Scientist: The target is the lipopolysaccharide core biosynthesis glycosyltransferase WaaE, from Gammaproteobacteria: MILALSVIIITKDAEKTIQSCLDSVKWADEIIIFDSGSQDSTLEYCRSYTQKIFLTDWPGFGVQKNRALNKAKGQWVLSIDADESLSDDLIEEIKQIIYHNPQERHDAFEIKRISFFAGKKVRYGDWRNDKVVRLFRRLPPIQFTSSMIHERLKGYRHLGRLKNPMLHKTMETMSHVLMKLEYYSSFGAQVAYQKRKKSTLFKAILHALWCFIRGYLLRLGFLDGREGFILAISNASGVFYRYIKLIYLYKTHHVR

The starting minibinder is: LELLRSPGPIGFIARFILATIIVFPIYAAADKARVAANGEDTEDNPTIEEADEWFLRALRSKR

The predicted pose of the binder on its target:
């Protein structure tokens, strides 16, 4: 039997969003899940939607998505993250392509993401105009880059664009905001350290100020109201601490 | 602009913002020229702007 659509999902500790994600794609012909060590109810939710659940280590986003892609049997693949969901209009748009347009000339499609911050849609600032290539034909050259983060789809030849967005629920609480700031400021500092980059207090201040000014003022983050301000401050704080942490990575065997 | 000439904290803030808007693009351009002059692949040696954008996109990450 030839399947029309395979949905691939990579996940870890996504109990708060995974059900909305799965509900939005439960109409697909198969759902393939790669989990990298969930300790919450994520897997319990996943078992209600599919038996194709694979437990693995964490090799980075690109490799993990390619592992899931290699299990897909559909003519089309939709890659969706555990904190994303398809809008109803997007579902219908995808169905038209997959089931009702056999002459479709595009082999990949770009989809807009609307991000939520603290429960509110953010339309401006640093998270504006987010687009990702997530719907594609299952053809040998089409796969993800092997990146730890910021993986992209490569190997397609005819990129189309879908009109309707998917929803991205990324920072639901202030605790989540702080946890991500801590994690990614440390991760970013370590990456920069491995690349022999240097930092100073002046750089930390300059980059943080630029980040805030660009996001809040130049990218019109203030139009998102209170949440736009909080997001701009949060992003600037993360940039600041990435540069500060880099200073102290060079000093770990001398000073705390 | 009269705001830029104000002597109080509002004037200081306005001048600081303007200076940042002027200085950072020059700083970023110098860094971009350095990377080009060294002939390095930007994927292995990103510019300061690329590194900051990489980080900001990571904060949006699902993990």
């Amino acid at each position: 039997m030839i399947l029309a659509l395979s949905v691939i999902i990579i996940t870890k500790d996504a109990e708060k969003t995974i059900q909305s994600c799965l509900d939005s794609v439960k109409w697909a012909d198969e759902i393939i899940i790669f989990d990298s060590g969930s300790q919450d109810s994520t897997l319990e939710y996943c078992r209600s939607y599919t038996q194709k659940i694979f437990l693995t280590d964490w090799p980075g986003f690109g490799v993990q998505k390619n592992r899931a892609l290699n299990k897909a049997k559909g003519q089309w693949v939709l890659s969706i993250d555990a904190d994303e969901s398809l809008s109803d209009d997007l579902i219908e748009e995808i169905k038209q392509i997959i089931y009702h347009n056999p002459q479709e000339r595009h082999d990949a499609f770009e989809i807009k993401r609307i991000s939520f911050f603290a429960g509110k849609k953010v339309r401006y600032g640093d998270w504006r105009n987010d687009k990702v290539v997530r719907l594609f034909r299952r053809l040998p050259p089409i796969q993800f880059t092997s990146s730890m983060i910021h993986e992209r789809l490569k190997g397609y030849r005819h990129l189309g664009r879908l009109k309707n967005p998917m929803l991205h629920k990324t920072m639901e609480t202030m605790s989540h905001v702080l946890m991500k700031l801590e994690y990614y400021s440390s991760f970013g500092a370590q990456v920069a350290y491995q690349k022999r980059k240097k930092s100073t207090l002046f750089k930390a201040i300059l980059h943080a100020l630029w980040c805030f000014i660009r996001g809040y003022l130049l990218r019109l983050g203030f139009l998102d109201g209170r949440e736009g301000f909080i997001l701009a401050i949060s992003n600037a704080s993360g940039v600041f601490y990435r540069y500060i942490k880099l200073i102290y990575l060079y000093k770990t065997h001398h000073v705390r | 602009l009269e705001l830029l000439r104000s002597p109080g904290p509002i004037g200081f803030i306005a001048r600081f913002i303007l200076a940042t808007i002027i200085v950072f693009p020059i700083y970023a351009a110098a860094d971009k020229a350095r990377v080009a002059a060294n002939g390095e692949d930007t994927e292995d040696n990103p510019t300061i702007e690329e590194a900051d954008e990489w980080f900001l996109r990571a904060l949006r990450s699902k993990r």

Colleague: Every structure and outcome here is a computer prediction, with no lab measurement behind it.

Scientist: Does Y27K/P46S disrupt the binder's association with the target?

Colleague: Yes, severely, in the prediction. Binder Tyr27, in helix 1, lies against target Leu206 and His207 and hydrogen-bonds to the latter, while Pro46 in the binder's loop hardly reaches the target. The mutant cannot be placed reliably. Losing the aromatic ring is a plausible cause, but either mutation could be responsible. The start remains our baseline.

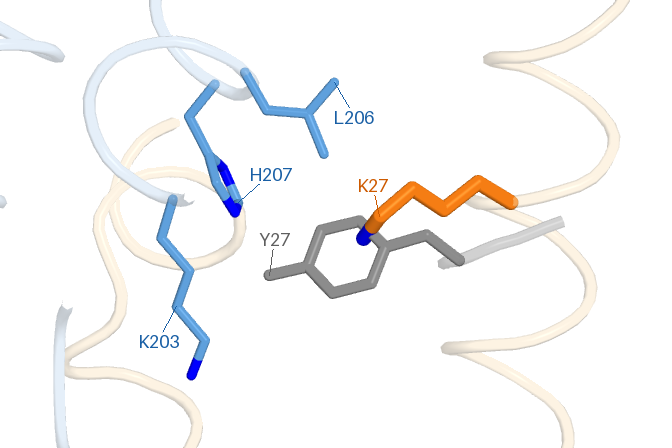
Y27K laid onto the earlier pose, with the old side chain gray, the new one orange and target Lys203, Leu206 and His207 blue. In every panel, a dashed line is a polar contact in that particular model; a bond that most other predictions lack is treated as absent in the text.

Scientist: What would you expect from D44I/A58I?

Colleague: Expect much weaker binding. Binder Asp44, in the loop, only grazes target Lys195, and Ala58 in binder helix 2 rests on target Tyr184. Isoleucine may be too bulky there, though with paired mutations and no trustworthy pose, that is a guess.

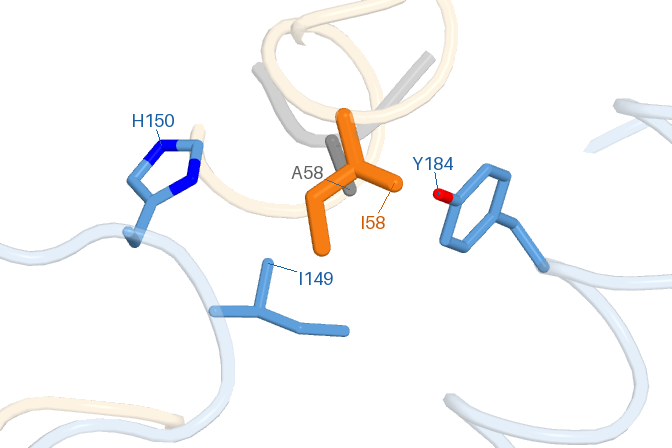
A58I beside target Ile149, His150 and Tyr184.

Scientist: Does the D52T mutant hold on more tightly?

Colleague: Seemingly not; its predicted grip loosens drastically. Binder Asp52, in helix 2, forms a salt bridge with target Arg242 and hydrogen bonds with target His207 and Tyr243. The mutant's placement is uncertain, but neutral threonine probably cannot sustain a network built around a carboxylate.

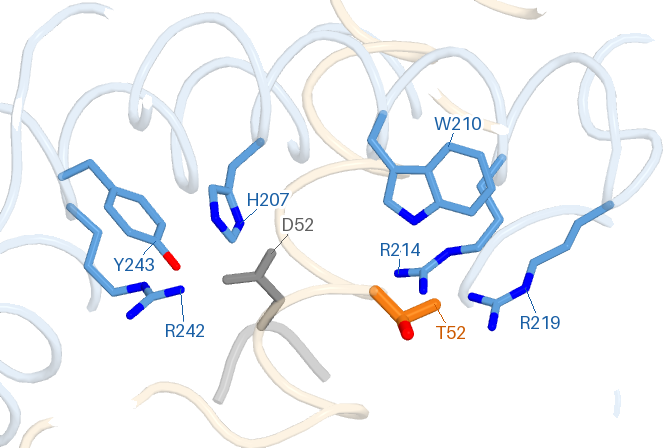
D52T laid onto the earlier pose, with target His207, Arg242 and Tyr243.

Scientist: True or false: F24Y/S61D binds less tightly than the baseline.

Colleague: False; it is predicted to bind more tightly and becomes the baseline. In helix 1, binder Tyr24 covers target Leu206, His207 and Trp210, as phenylalanine does. In helix 2, Ser61's backbone hydrogen bond to target Lys180 gives way to a salt bridge from Asp61 to target Arg113, despite the target's Asp130 nearby. That pairing may help, but neither mutation is isolated, and binder Lys62 also changes partners.

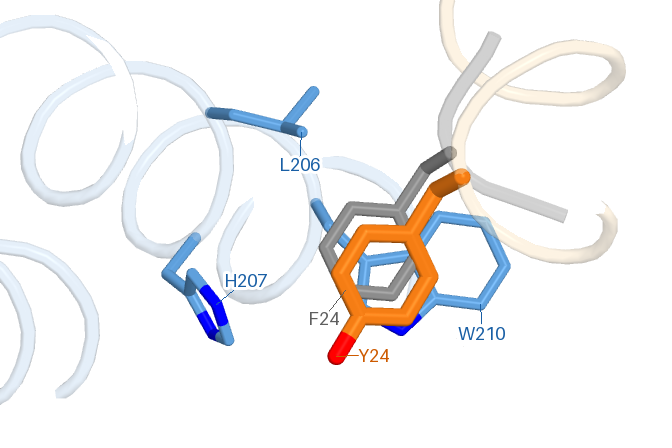
F24Y against target Leu206, His207 and Trp210.

Scientist: Is binding preserved in L59H/K62R?

Colleague: No, predicted binding is greatly reduced. Binder Leu59, in helix 2, nestles among target Lys180, Leu181, Tyr184 and Asn235. Histidine reaches target Trp127 and hydrogen-bonds to Asn235 but loses Tyr184. In the binder's tail, Arg62 also leaves Tyr184 and pairs with target Asp81 instead of Glu151. A polar ring may suit leucine's site poorly, though the effects cannot be separated.

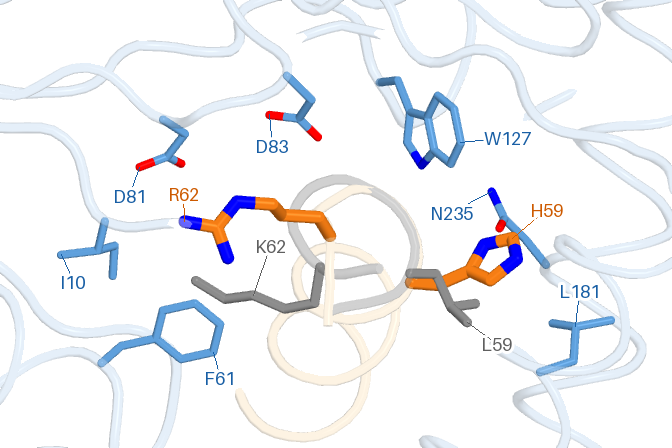
L59H/K62R with target Phe61, Asp81, Trp127, Leu181 and Asn235.

Scientist: K32R/I48E: good idea or bad idea for binding?

Colleague: Good idea; computed affinity rises, and both mutations carry forward. Binder position 32, in helix 1, has no lasting target contact either way. In helix 2, Ile48 simply touches target His207, whereas Glu48 also hydrogen-bonds to it and forms a salt bridge with target Lys203. Binder Tyr27 lets go of His207, but an acid beside lysine plausibly more than compensates.

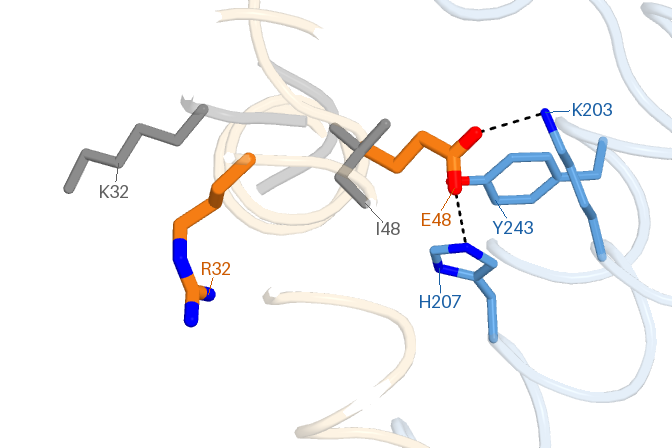
K32R/I48E with target Lys203, His207 and Tyr243.

Scientist: Does K62H disrupt association?

Colleague: No, modelled association is about the same, so the baseline keeps Lys62. Histidine gives up the tail's salt bridge to target Glu151, but adds contact with target Ile149 and His150, including a hydrogen bond to the latter's backbone. The gains and loss may cancel.

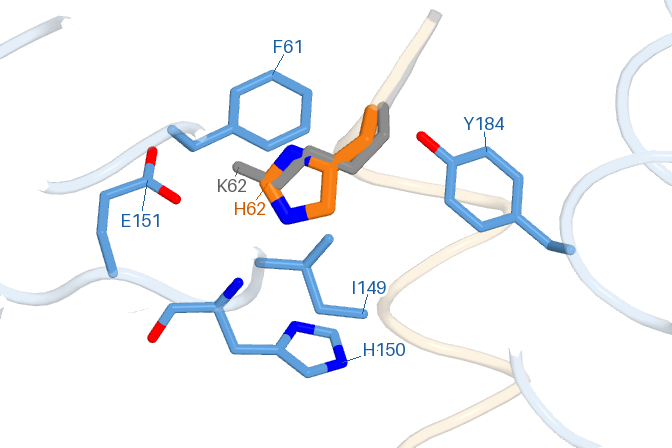
K62H among target Phe61, Ile149, His150, Glu151 and Tyr184.

Scientist: What should I expect from L59G?

Colleague: Expect far weaker binding. Binder Leu59's packing against target Lys180, Leu181, Tyr184 and Asn235 all but vanishes, with glycine just brushing target Trp127 and Lys180. This mutation stands alone, so the leucine itself matters, probably by filling that space and supporting the helix.

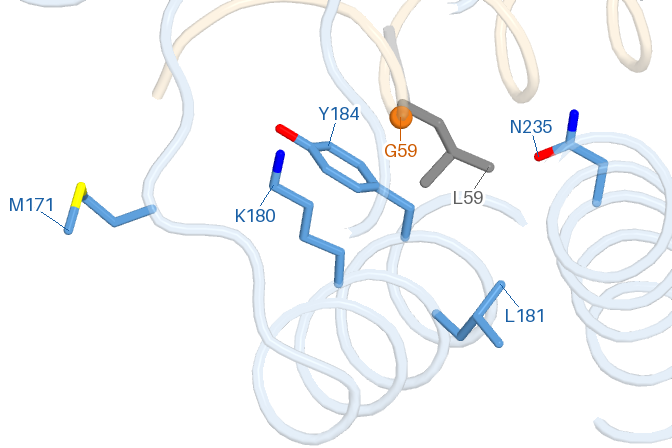
L59G with target Lys180, Leu181, Tyr184 and Asn235.

Scientist: Does Y24F/A51G hold the target more tightly?

Colleague: Seemingly not; its modelled grip loosens. Binder Phe24 keeps tyrosine's partners, and position 51 in helix 2 scarcely meets target Arg242 before or after, so these contacts don't explain the drop. Glycine might destabilize the helix, or the tyrosine hydroxyl might matter.

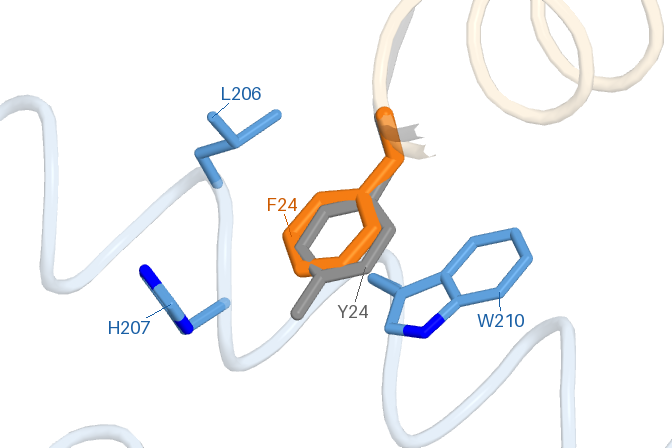
Y24F beside target Leu206, His207 and Trp210.

Scientist: True or false: P25Q binds less tightly than the baseline.

Colleague: False; predicted binding is tighter, making this the new baseline. Binder Pro25 has no persistent target contact, and glutamine only skims target Trp210. Nearby, however, binder Ile21 gains contact with Trp210, and binder Val23 with target Leu206. Proline interrupts helical hydrogen bonding, so removing it may let helix 1 settle against the target.

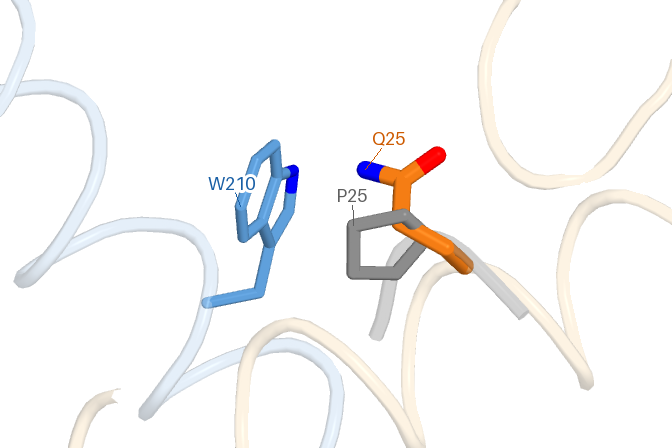
P25Q near target Trp210.

Scientist: Is binding preserved in I17L/R63S?

Colleague: Yes, essentially preserved in the prediction, and the baseline stands. In helix 1, binder Leu17 touches target Ile213 and Leu217 just as isoleucine does. At the binder's end, serine loses Arg63's hydrogen bonds to the backbone of target Lys12 and Asp13, which suggests they contribute little.

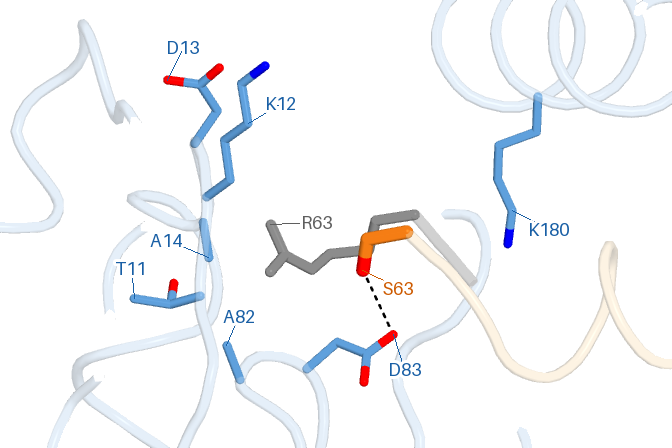
R63S with target Lys12, Asp13, Asp83 and Lys180.

Scientist: Y24V/A58I: good idea or bad?

Colleague: Bad idea; computed binding drops steeply. Binder Val24 retains target Leu206 and Trp210 but no longer reaches His207. Binder Ile58 keeps alanine's contact with target Tyr184 and adds Ile149 and His150, which could reflect crowding. Both mutants containing A58I fare very poorly, though neither isolates it.

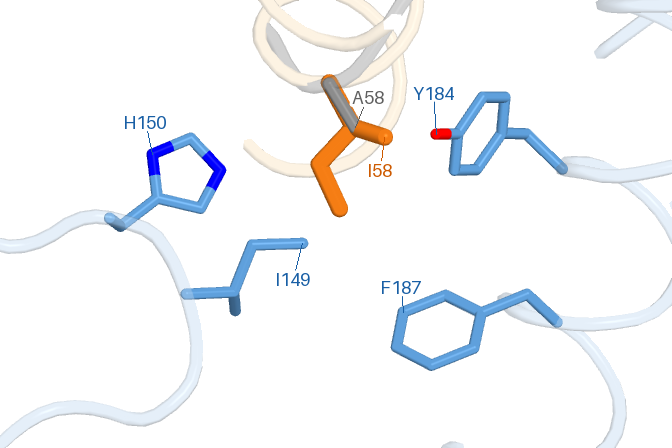
A58I with target Ile149, His150, Tyr184 and Phe187.

Scientist: Does E2K/Q25E disrupt association?

Colleague: No, predicted association is largely unaffected, and neither mutation is kept. Binder position 2 makes no regular target contact with either charge, and Glu25 grazes target Trp210 as glutamine does. That fits the idea that position 25 mainly benefits from losing proline.

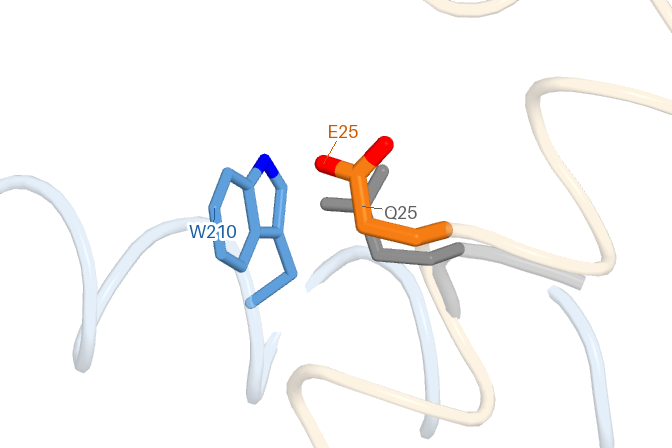
Q25E near target Trp210.

Scientist: What would you expect with V35F/R60I?

Colleague: Expect weaker binding, probably. Binder position 35, in helix 1, stays at the fringe of target Lys197. In helix 2, binder Arg60 leans on target Trp127 and forms a salt bridge with target Asp130. Isoleucine touches target Asp126 and Trp127 but cannot pair charges. The lost bridge is the likelier cause, though V35F may contribute.

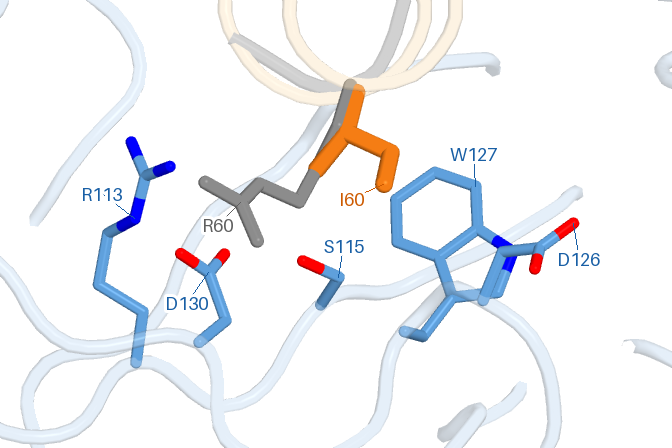
R60I among target Arg113, Asp126, Trp127 and Asp130.

Scientist: Does R57Q/K62D hold on more tightly?

Colleague: Seemingly not; its predicted grip stays similar, and the baseline is unchanged. Binder position 57, in helix 2, has only glancing contact with target His150 either way. Binder Asp62 loses lysine's contacts with target Phe61, Ile149 and Glu151, instead lying against target Lys180 and hydrogen-bonding to Tyr184. The tail appears able to find alternative partners.

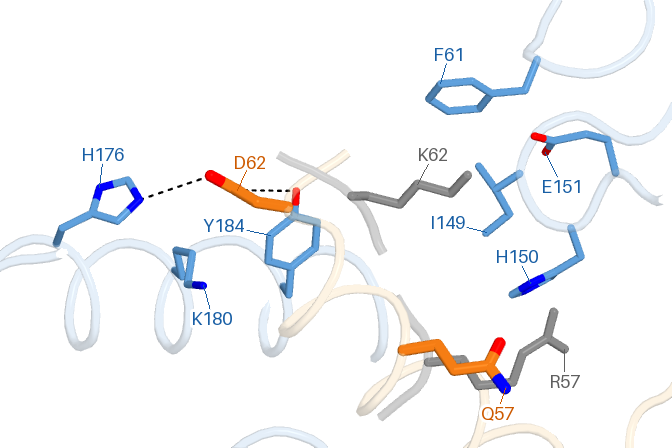
R57Q/K62D with target Phe61, His150, Glu151, Lys180 and Tyr184.

Scientist: True or false: Y24K binds less tightly than the baseline.

Colleague: True, according to the prediction. Binder Lys24 still meets target Leu206, His207 and Trp210, so the partners alone don't explain it. A flexible, charged chain probably covers this largely nonpolar patch less well than an aromatic ring.

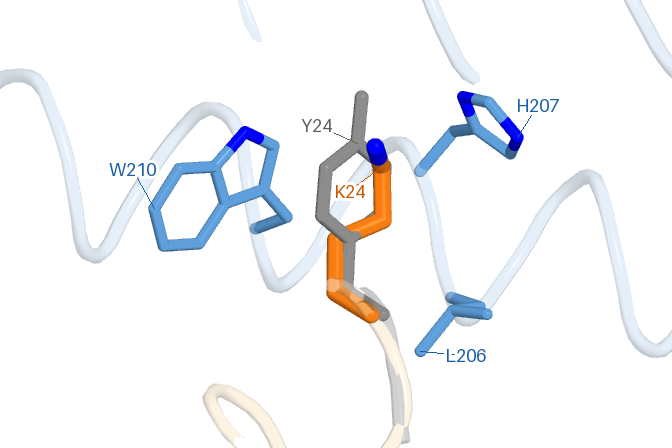
Y24K against target Leu206, His207 and Trp210.

Scientist: Which design comes out best overall?

Colleague: The one carrying F24Y/P25Q/K32R/I48E/S61D, which ranks far above the start and has a confidently predicted interface: LELLRSPGPIGFIARFILATIIVYQIYAAADRARVAANGEDTEDNPTEEEADEWFLRALRDKR

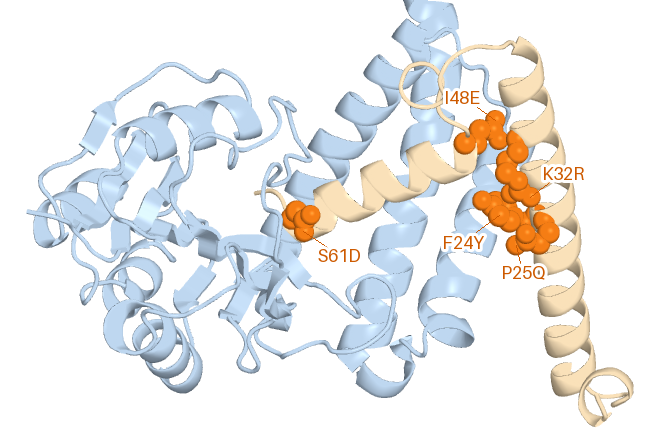
The final complex, with the target pale blue, the binder pale orange and side chains that differ from the start as orange spheres.

Scientist: So what does this target want from a binder?

Colleague: The predictions favor a hydrophobic face on binder helix 1, built from Phe16, Ile17, Thr20, Ile21, Val23 and aromatic rings at 24 and 27, covering the target's surface around Leu206, Leu209, Trp210 and Ile213.

On helix 2, the clearest preferences are Asp52, facing target His207, Arg242 and Tyr243, and Leu59, against target Leu181 and Tyr184. Binder Phe55 and Leu56 add nonpolar packing, though no mutant tests them. Paired mutations suggest keeping binder position 58 small and matching charges: binder Glu48 with target Lys203, binder Arg60 with target Asp130, and binder Asp61 with target Arg113. The tail seems more tolerant.

In the binder, the predictions disfavor proline at 25, lysine at 24, threonine at 52 and glycine at 59. With less certainty, they also argue against lysine at 27, glycine at 51, a bulky branched residue at 58 and a polar ring at 59.